The target was a DUF4160 domain-containing protein from Brevundimonas.

Target sequence: MPTILQIGPYRFFFYSHEPNEPPHIHVASGRATAKVWTGTVSLARSKGFPAHELGAIIRLVRSNRELFLEAWHDHFGASPNI

Starting antibody Fv, with VH and VL each numbered sequentially: VH: DVQLVESGGGLVQPGGSRKLSCSASGFTFSSYDMHWVRQAPEKGLEWVAYIRSGGDVTYYADTVKGRFTISRDDPKNTLFLQMTSLRSEDTAMYYCVRGKDVGEVNVMDFWGQGTTLTVSS VL: DIVMTQATSSVPVTPGESVSISCRSSKSLTLEPEIVALYWFLQRPGQSPQLLIYRASNRFSGVPDRFSGSGSGTAFTLTISRLEAEDVGVYYCMQDLTNRDTFGAGTKLELK

Here is the predicted structure of the unmutated complex.
């Protein structure tokens, strides 16, 4: 599962599977995890992050939205299920 | 060589307080999540508490929330469990447990030997 | 909290046989198709627990290949092929889907 970006304690990555879902990014820090829809920049789900860190994570995804969308399309957009 | 050594157990009266310690060595303690897990005599495992690397995020089992506080002193490579308002059902072996990143998950990969707390009048 | 159920408390075993241990959860443990919040631990007599399986089916480093995990959703199985005498002890399943981990009650394997 490739790491797309590391910012402080947060690792942003994709799982290797091909989801039938809109573009999104996963975030991990220790056992804490989150899933964020990169199109709407909205939280899909989270585990272990306090509310203030979820806010920070959303701001980081927003600031890097185009990077994450481009990386998503590079990893999944060339496949037969585009 | 990774080591986790718990201490501070023993006999305590109901309603009393006790602080458990876990001394870590053989790894960069500050980079790891940590847990406490307990096991009552002749019983199964019960997760008690979690503290993230950096120490600013904690979670507790319902059975101990409000009575127990997990903390860490990273410069001293030490994990703590401060226990108050102790009850007989808190009698158990208490294990210090390391959380290690393995791929995209964090797993309980190393367990100490445990320290026994007995809550009895 | 998520309840983890190991219906069988004890299984008498003979070295060389294959044995399976079941675990059920009160809630689906599947987060993503390839991510299942289910773990297996072994506690040998007089020892601390040790991790065997993470994500339902992945062997932790150093765990022999005779140990295998399977299942998804709410039903899980640990299988030990060609059981060895050192494999006796109590096997626990655990979930970490939420902020509060929970264990099953354990299944003890003991020599016949």
């Amino acid at each position: 599962m490739p790491t797309i970006l590391q910012i402080g304690p947060y690792r942003f990555f994709f799982y290797s599977h091909e989801p039938n879902e809109p573009p999104h990014i996963h975030v991990a820090s220790g056992r804490a995890t989150a899933k964020v829809w990169t199109g709407t920049v909205s939280l899909a789900r989270s585990k272990g992050f306090p509310a203030h860190e979820l806010g920070a994570i959303i701001r980081l995804v927003r600031s890097n939205r185009e990077l994450f969308l481009e990386a998503w399309h590079d990893h999944f957009g060339a496949s037969p299920n585009i | 060589d990774v080591q986790l050594v718990e201490s501070g157990g023993g006999l305590v009266q109901p309603g009393g307080s006790r602080k458990l310690s876990c001394s870590a060595s053989g790894f960069t303690f500050s980079s790891y999540d940590m847990h406490w897990v307990r096991q009552a005599p002749e019983k199964g495992l019960e997760w008690v508490a979690y503290i993230r690397s950096g120490g600013d995020v904690t979670y507790y089992a319902d059975t101990v929330k409000g009575r127990f506080t997990i903390s860490r002193d990273d410069p001293k490579n030490t994990l703590f469990l401060q226990m108050t308002s102790l009850r007989s059902e808190d009698t158990a072996m208490y294990y210090c447990v390391r959380g290690k990143d393995v791929g995209e998950v964090n797993v309980m990969d190393f367990w100490g030997q445990g320290t026994t707390l007995t809550v009895s009048s | 909290d998520i309840v983890m159920t190991q219906a069988t408390s004890s299984v008498p075993v003979t070295p060389g046989e294959s044995v399976s241990i079941s675990c059920r959860s009160s809630k689906s443990l599947t987060l993503e198709p390839e991510i299942v919040a289910l773990y297996w631990f072994l506690q040998r007599p007089g020892q601390s627990p040790q991790l065997l399986i993470y994500r339902a089916s992945n062997r932790f480093s150093g765990v022999p290949d005779r140990f295998s995990g399977s299942g998804s959703g709410t039903a899980f199985t640990l299988t030990i092929s060609r059981l060895e005498a050192e494999d006796v002890g109590v096997y626990y399943c655990m979930q970490d889907l939420t902020n509060r981990d929970t264990f099953g009650a354990g299944t003890k394997l003991e020599l016949k």

All structures and effects described here are a model's predictions, unverified by experiment.

## Mutant 1: VH G103Y and VL D101Q

VH Gly103, in CDR-H3, hydrogen-bonded through its backbone to target Arg11, and VL Asp101, in CDR-L3, formed a salt bridge with target Arg31. Judged against the parent, here the starting design, the edits conferred diminished predicted binding. The mutant could not be placed reliably, but crowding at the glycine site or loss of the charge pair could have been responsible.

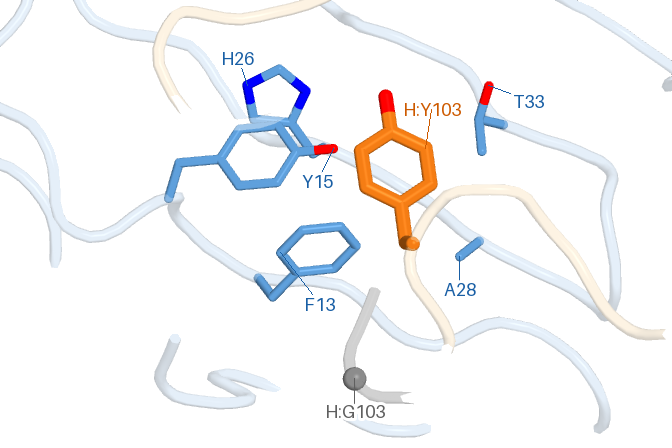
VH G103Y overlaid on the parent's pose near target Phe13, Tyr15 and His26, with the old residue gray, the new orange and the target's residues blue. Here and below, any dashes link polar atoms that lie close in one sampled model; only those that persist from model to model count as bonds in the text.

## Mutant 2: VH H35D and VL R55Y

VH His35 packed against target Arg31, while VL Arg55 grazed target Met1. The pair left predicted binding essentially unchanged and was not kept. VH Asp35 formed a salt bridge with Arg31, and VL Tyr55 made no lasting contact. The cost of stripping water from a carboxylate may have cancelled the new attraction.

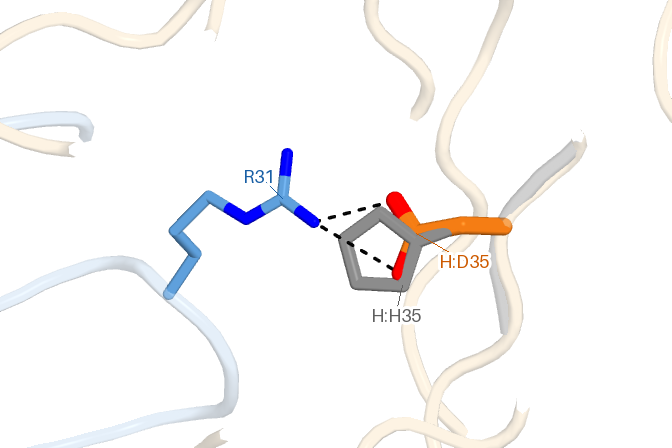
VH H35D beside target Arg31, with the parent overlaid on the mutant's pose.

## Mutant 3: VH G103W and VL D96N

VH Gly103 made its backbone bond to target Arg11, and VL Asp96 held target Lys47 by a salt bridge and a backbone hydrogen bond. In this mutant, the modelled interaction was weakened, and no dependable pose emerged. As in mutant 1, an aromatic replacement for glycine accompanied the loss of an acid, so bulk and charge remained equally plausible causes.

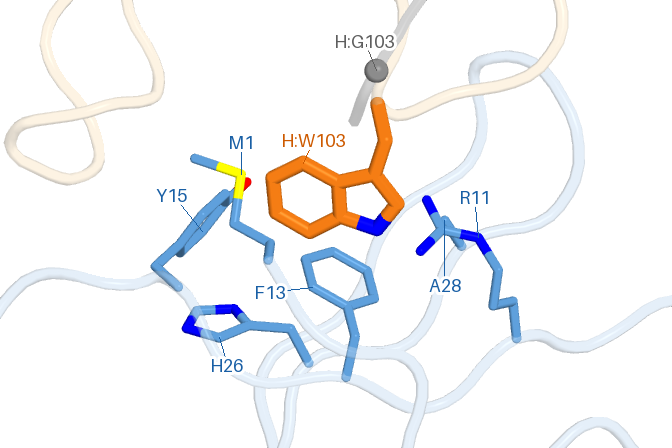
VH G103W overlaid on the parent's pose near target Arg11, Phe13 and Tyr15.

## Mutant 4: VH N106Y and VL T98W

VH Asn106 lay against target Gly30 and Arg31, and VL Thr98 brushed target Arg31 and Lys47. For these edits, predicted binding was lower. The new contacts could not be established. Two large rings introduced near the same arginine may have overfilled the space, although one alone might have sufficed.

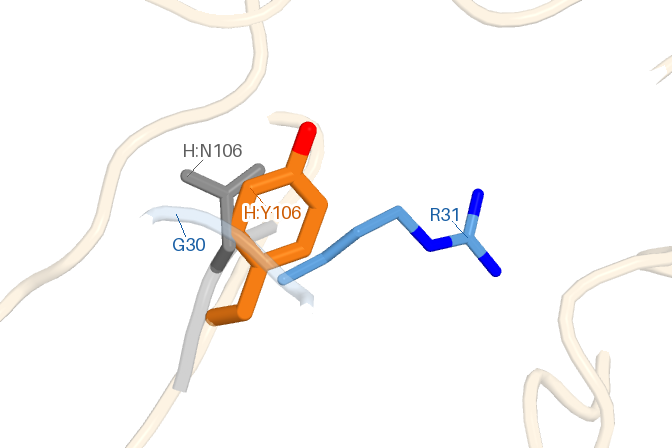
VH N106Y with target Gly30 and Arg31.

## Mutant 5: VH R52G and VL P33Q

VH Arg52, in CDR-H2, paired with Glu53 on a target helix, and VL Pro33, in CDR-L1, rested on target His17. The mutant was predicted to bind more loosely than the parent, and its placement was uncertain. Glycine could not supply the salt bridge, and both edits probably made their loops more flexible.

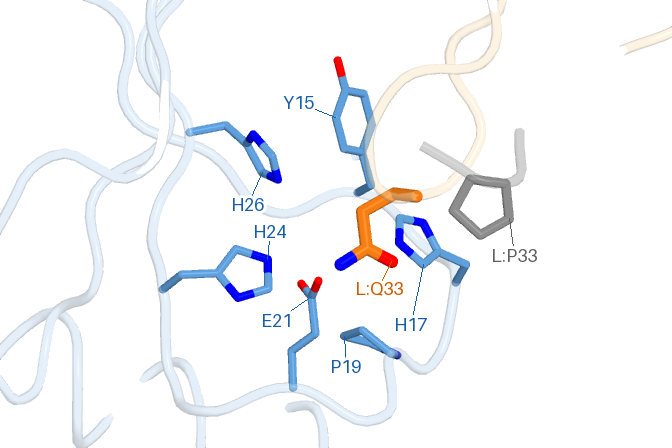
VL P33Q overlaid on the parent's pose near target Tyr15, His17 and Pro19.

## Mutant 6: VH Y50F and VL D96P

VH Tyr50 packed on target Arg31, while VL Asp96 engaged target Lys47. The combination greatly weakened the predicted interaction and gave no trustworthy pose. Phenylalanine removed only a hydroxyl, whereas proline removed a charge and constrained the backbone. D96P was therefore the likelier cause, though it was not tested alone.

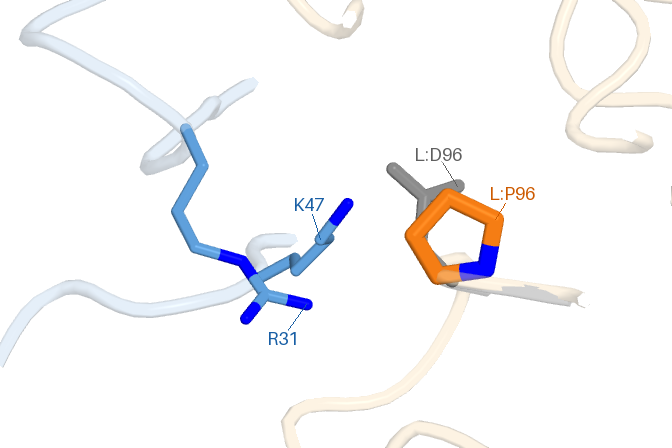
VL D96P overlaid on the parent's pose near target Arg31 and Lys47.

## Mutant 7: VH Y32N and VL I35A

VH Tyr32 had no persistent contact with the target, and VL Ile35 packed on target Tyr15. Relative to the parent, the edits conferred improved predicted binding, and this mutant became the parent. VH Asn32 stayed out of contact, VL Ala35 still met Tyr15, and VL Glu34 gained packing on target Ser16. The smaller side chain may have let CDR-L1 settle, but the contacts explained little of the gain.

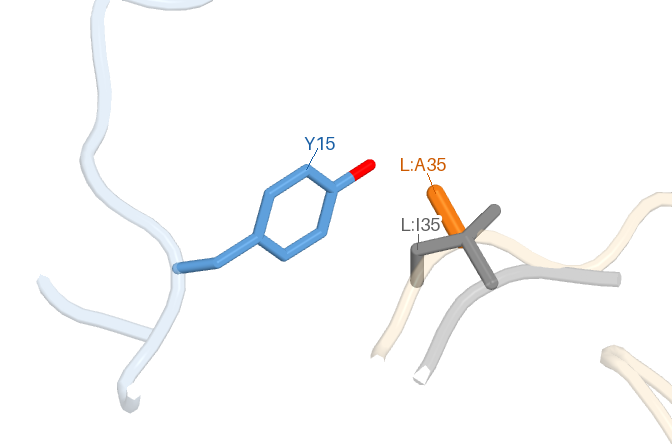
VL I35A beside target Tyr15.

## Mutant 8: VH V57T and VL L31E

VH Val57 packed on target Pro50, and VL Leu31 on target Arg45. The pair left computed binding about level, and the parent stood. VL Glu31 kept the packing and added a salt bridge and a backbone hydrogen bond to Arg45, but VH Thr57 only skimmed target Gly48 and Pro50. A polar gain may have been offset by a hydrophobic loss.

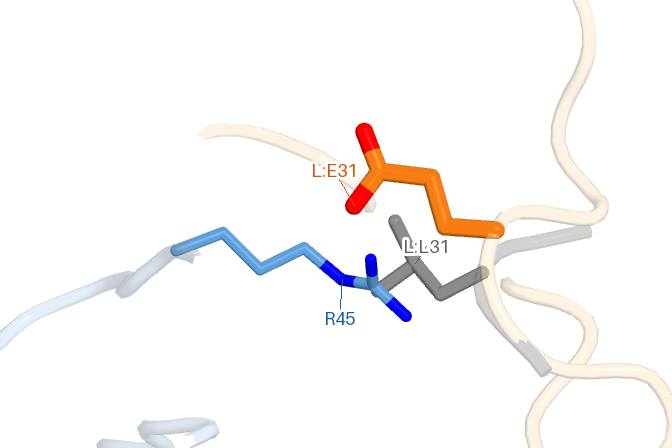
VL L31E beside target Arg45.

## Mutant 9: VH E104V and VH N106Y

In CDR-H3, VH Glu104 packed on target Met1, Arg11 and Phe13 and formed a salt bridge with Arg11, while VH Asn106 touched target Gly30 and Arg31. In this mutant, the predicted interaction was strengthened, and both edits were carried forward. Val104 and Tyr106 retained the packing partners, and VH Asp101 gained contact with Gly30, although the salt bridge and a hydrogen bond from VH Asp33 were lost.

Valine plausibly suited the greasy surface around Phe13, and tyrosine offered Arg31 a broad face, but neither edit was isolated. In hindsight, VL T98W became the likelier liability in mutant 4.

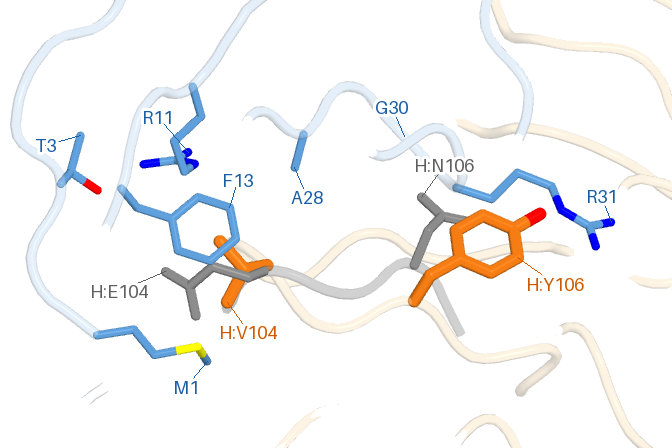
VH E104V and N106Y with target Met1, Arg11, Phe13, Gly30 and Arg31.

## Mutant 10: VH D33N and VL D101N

VH Asp33 now lightly touched target Gly30 and Arg31, and VL Asp101 retained its salt bridge to Arg31. With both acids converted to amides, predicted binding was lower. VH Asn33 remained peripheral, and VL Asn101 made a neutral hydrogen bond to Arg31. Although VL Asp96 picked up a salt bridge to that arginine, the result suggested that reducing the negative charge around it was costly.

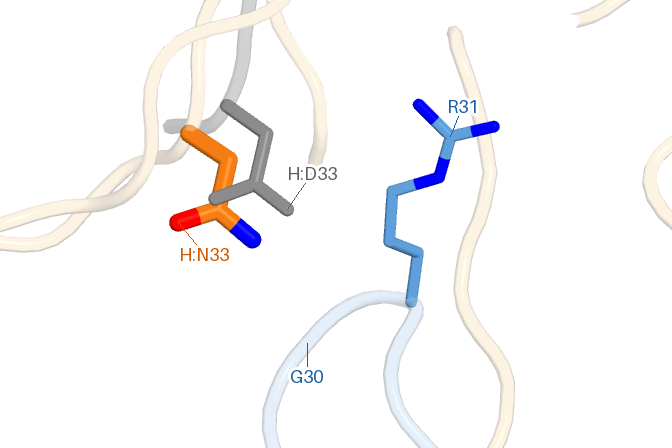
VH D33N with target Gly30 and Arg31.

## Mutant 11: VL L31Q and VL E32Y

VL Leu31 packed on target Arg45. VL Glu32 lay on target Tyr15 and His26 and formed salt bridges with Lys35 and Arg45, despite the nearby target acids Glu18 and Glu21. The model rated this mutant as probably looser than the parent. Tyr32 kept the ring contacts but replaced the salt bridges with hydrogen bonds, Gln31 scarcely reached Arg45, and VL Asp96 lost its bridge to target Lys47. Relief from the neighboring acids apparently did not repay these losses.

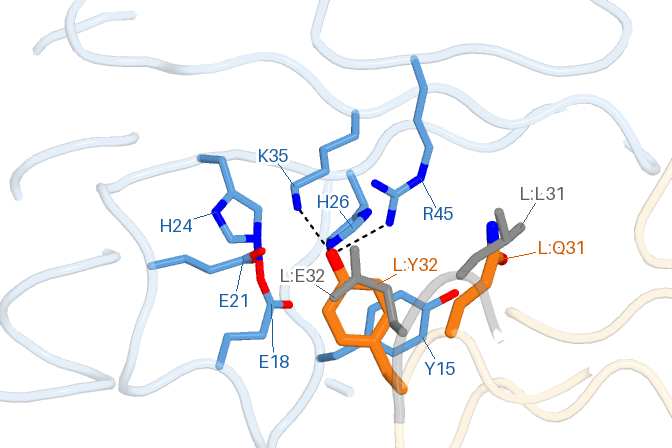
VL E32Y and L31Q with target Tyr15, His26, Lys35 and Arg45.

## Mutant 12: VH D101E and VL L31E

VH Asp101 packed on target Gly30 and hydrogen-bonded to its backbone, and VL Leu31 lay against target Arg45. Together the edits strengthened the predicted interaction, giving a new parent. VH Glu101 kept both contacts, VL Glu31 again added its salt bridge and backbone bond to Arg45, and VL Thr98 gained a backbone bond to target Arg31. The added charge pair may have paid off now that VH Val57 was intact, though the longer VH acid could also have contributed.

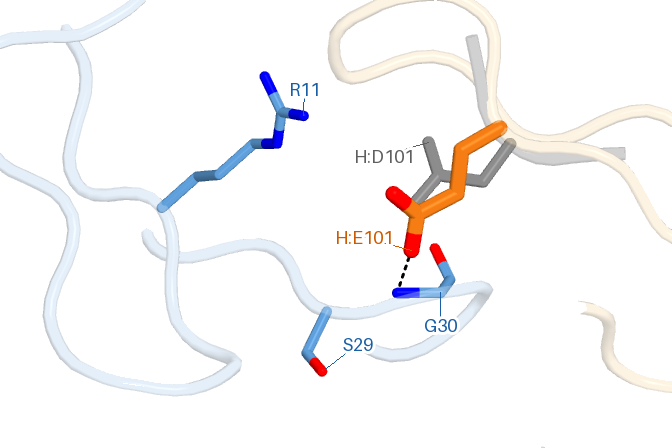
VH D101E with target Arg11, Ser29 and Gly30.

## Mutant 13: VH V57S and VL E34D

VH Val57 packed on target Pro50. VL Glu34 lay on target Tyr15 and Ser16 and hydrogen-bonded to the backbone of Ser16 and His17. Compared with the parent, the edits conferred diminished predicted binding. VH Ser57 lost Pro50 and only grazed target Gly48, while VL Asp34 shifted from Ser16 toward His17. As with threonine earlier, a polar residue seemed a poor partner for the proline ring, though the shorter acid might have shared the blame.

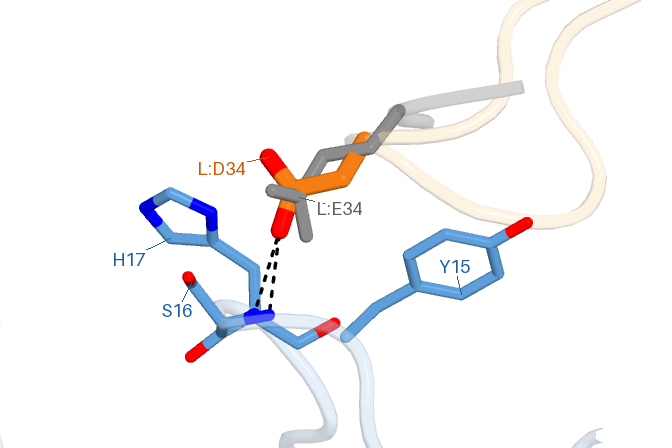
VL E34D with target Tyr15, Ser16 and His17.

## Mutant 14: VH Y50L and VL E34D

VH Tyr50 packed on target Arg31, and VL Glu34 followed the target loop from Tyr15 to His17. The pair left predicted binding roughly unchanged and was not adopted. VH Leu50 still packed on Arg31, and VL Asp34 kept both hydrogen bonds to the loop's backbone. Both replacements thus appeared tolerable, pointing toward V57S as the main liability in mutant 13.

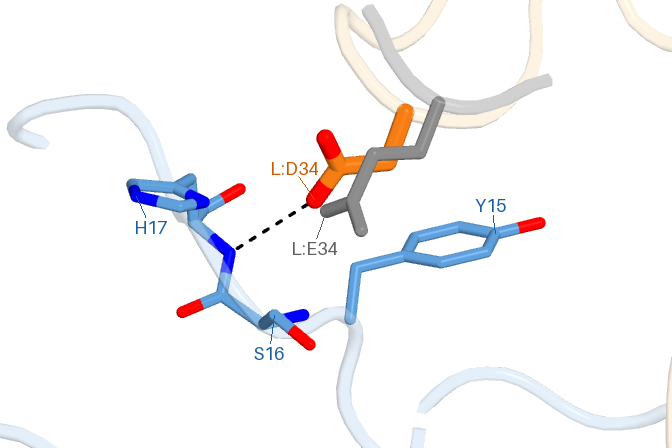
VL E34D beside target Tyr15, Ser16 and His17.

## Mutant 15: VL E34L and VL A35K

VL Glu34 bonded to the backbone of target Ser16 and His17, and both it and VL Ala35 touched target Tyr15. In this mutant, the computed interaction was weakened. Both new residues packed on Tyr15, and VL Lys35 hydrogen-bonded to target Thr33, but leucine could not reproduce the bonds to the loop. VL Glu31 also lost its salt bridge to target Arg45, suggesting that the disturbance spread along CDR-L1.

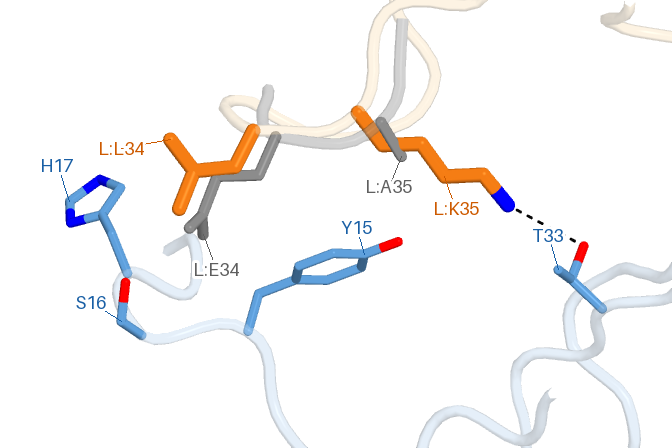
VL E34L and A35K with target Tyr15, Ser16, His17 and Thr33.

## Mutant 16: VL E32R and VL R55Y

VL Glu32 bridged target Lys35 and Arg45 while packing on Tyr15, His26 and Arg45, and VL Arg55 brushed Tyr15. For this pair, predicted binding was far lower. VL Arg32 packed only on Arg45 and sat near the like charge of target Lys47, while VL Tyr55 made no stable contact. Because R55Y had appeared in the neutral mutant 2, the charge reversal was the probable cause.

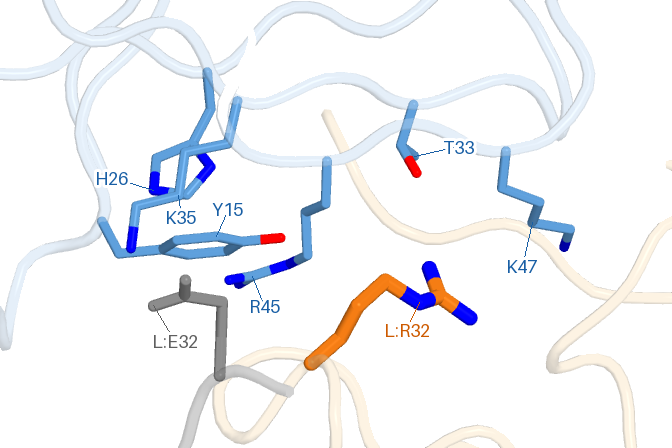
VL E32R with target Tyr15, His26, Lys35, Arg45 and Lys47.

## The resulting design

The best design was mutant 12, carrying VH Y32N, D101E, E104V and N106Y with VL L31E and I35A. It was predicted to bind far better than the starting design, with moderate confidence in the modelled interface.

Final sequence: VH: DVQLVESGGGLVQPGGSRKLSCSASGFTFSSNDMHWVRQAPEKGLEWVAYIRSGGDVTYYADTVKGRFTISRDDPKNTLFLQMTSLRSEDTAMYYCVRGKEVGVVYVMDFWGQGTTLTVSS VL: DIVMTQATSSVPVTPGESVSISCRSSKSLTEEPEAVALYWFLQRPGQSPQLLIYRASNRFSGVPDRFSGSGSGTAFTLTISRLEAEDVGVYYCMQDLTNRDTFGAGTKLELK

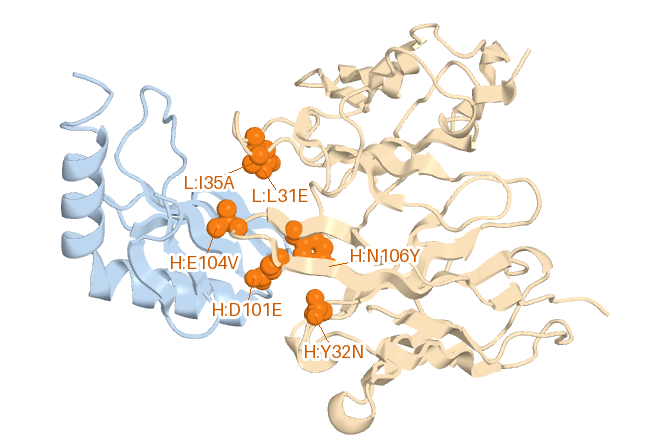
The final complex, with the target pale blue, the binder pale orange and the side chains changed from the start as orange spheres.

The predictions favored acids facing the target's basic residues: VL Glu31 and Glu32 at Arg45 and Lys35, VL Asp96 at Lys47, and VL Asp101 at Arg31. VH Arg52 supplied the opposite pairing with target Glu53. An extra salt bridge was no guarantee of improvement, as the mutant containing VH H35D showed.

Packing was favored from VH Val57 on target Pro50, VH Val104 on Phe13, VH Tyr106 and a tyrosine or leucine at VH 50 on Arg31, and the small VL Ala35 on Tyr15. Acids at VH 101 and VL 34 suited the target backbone at Gly30 and at Ser16 and His17, respectively.

Because edits came in pairs, the warnings remained inferences. The predictions argued against neutralizing or reversing the paired charges, placing large rings at VH 103 or VL 98, shrinking VH 57 to serine, and giving up the hydrogen bonds at VL 34.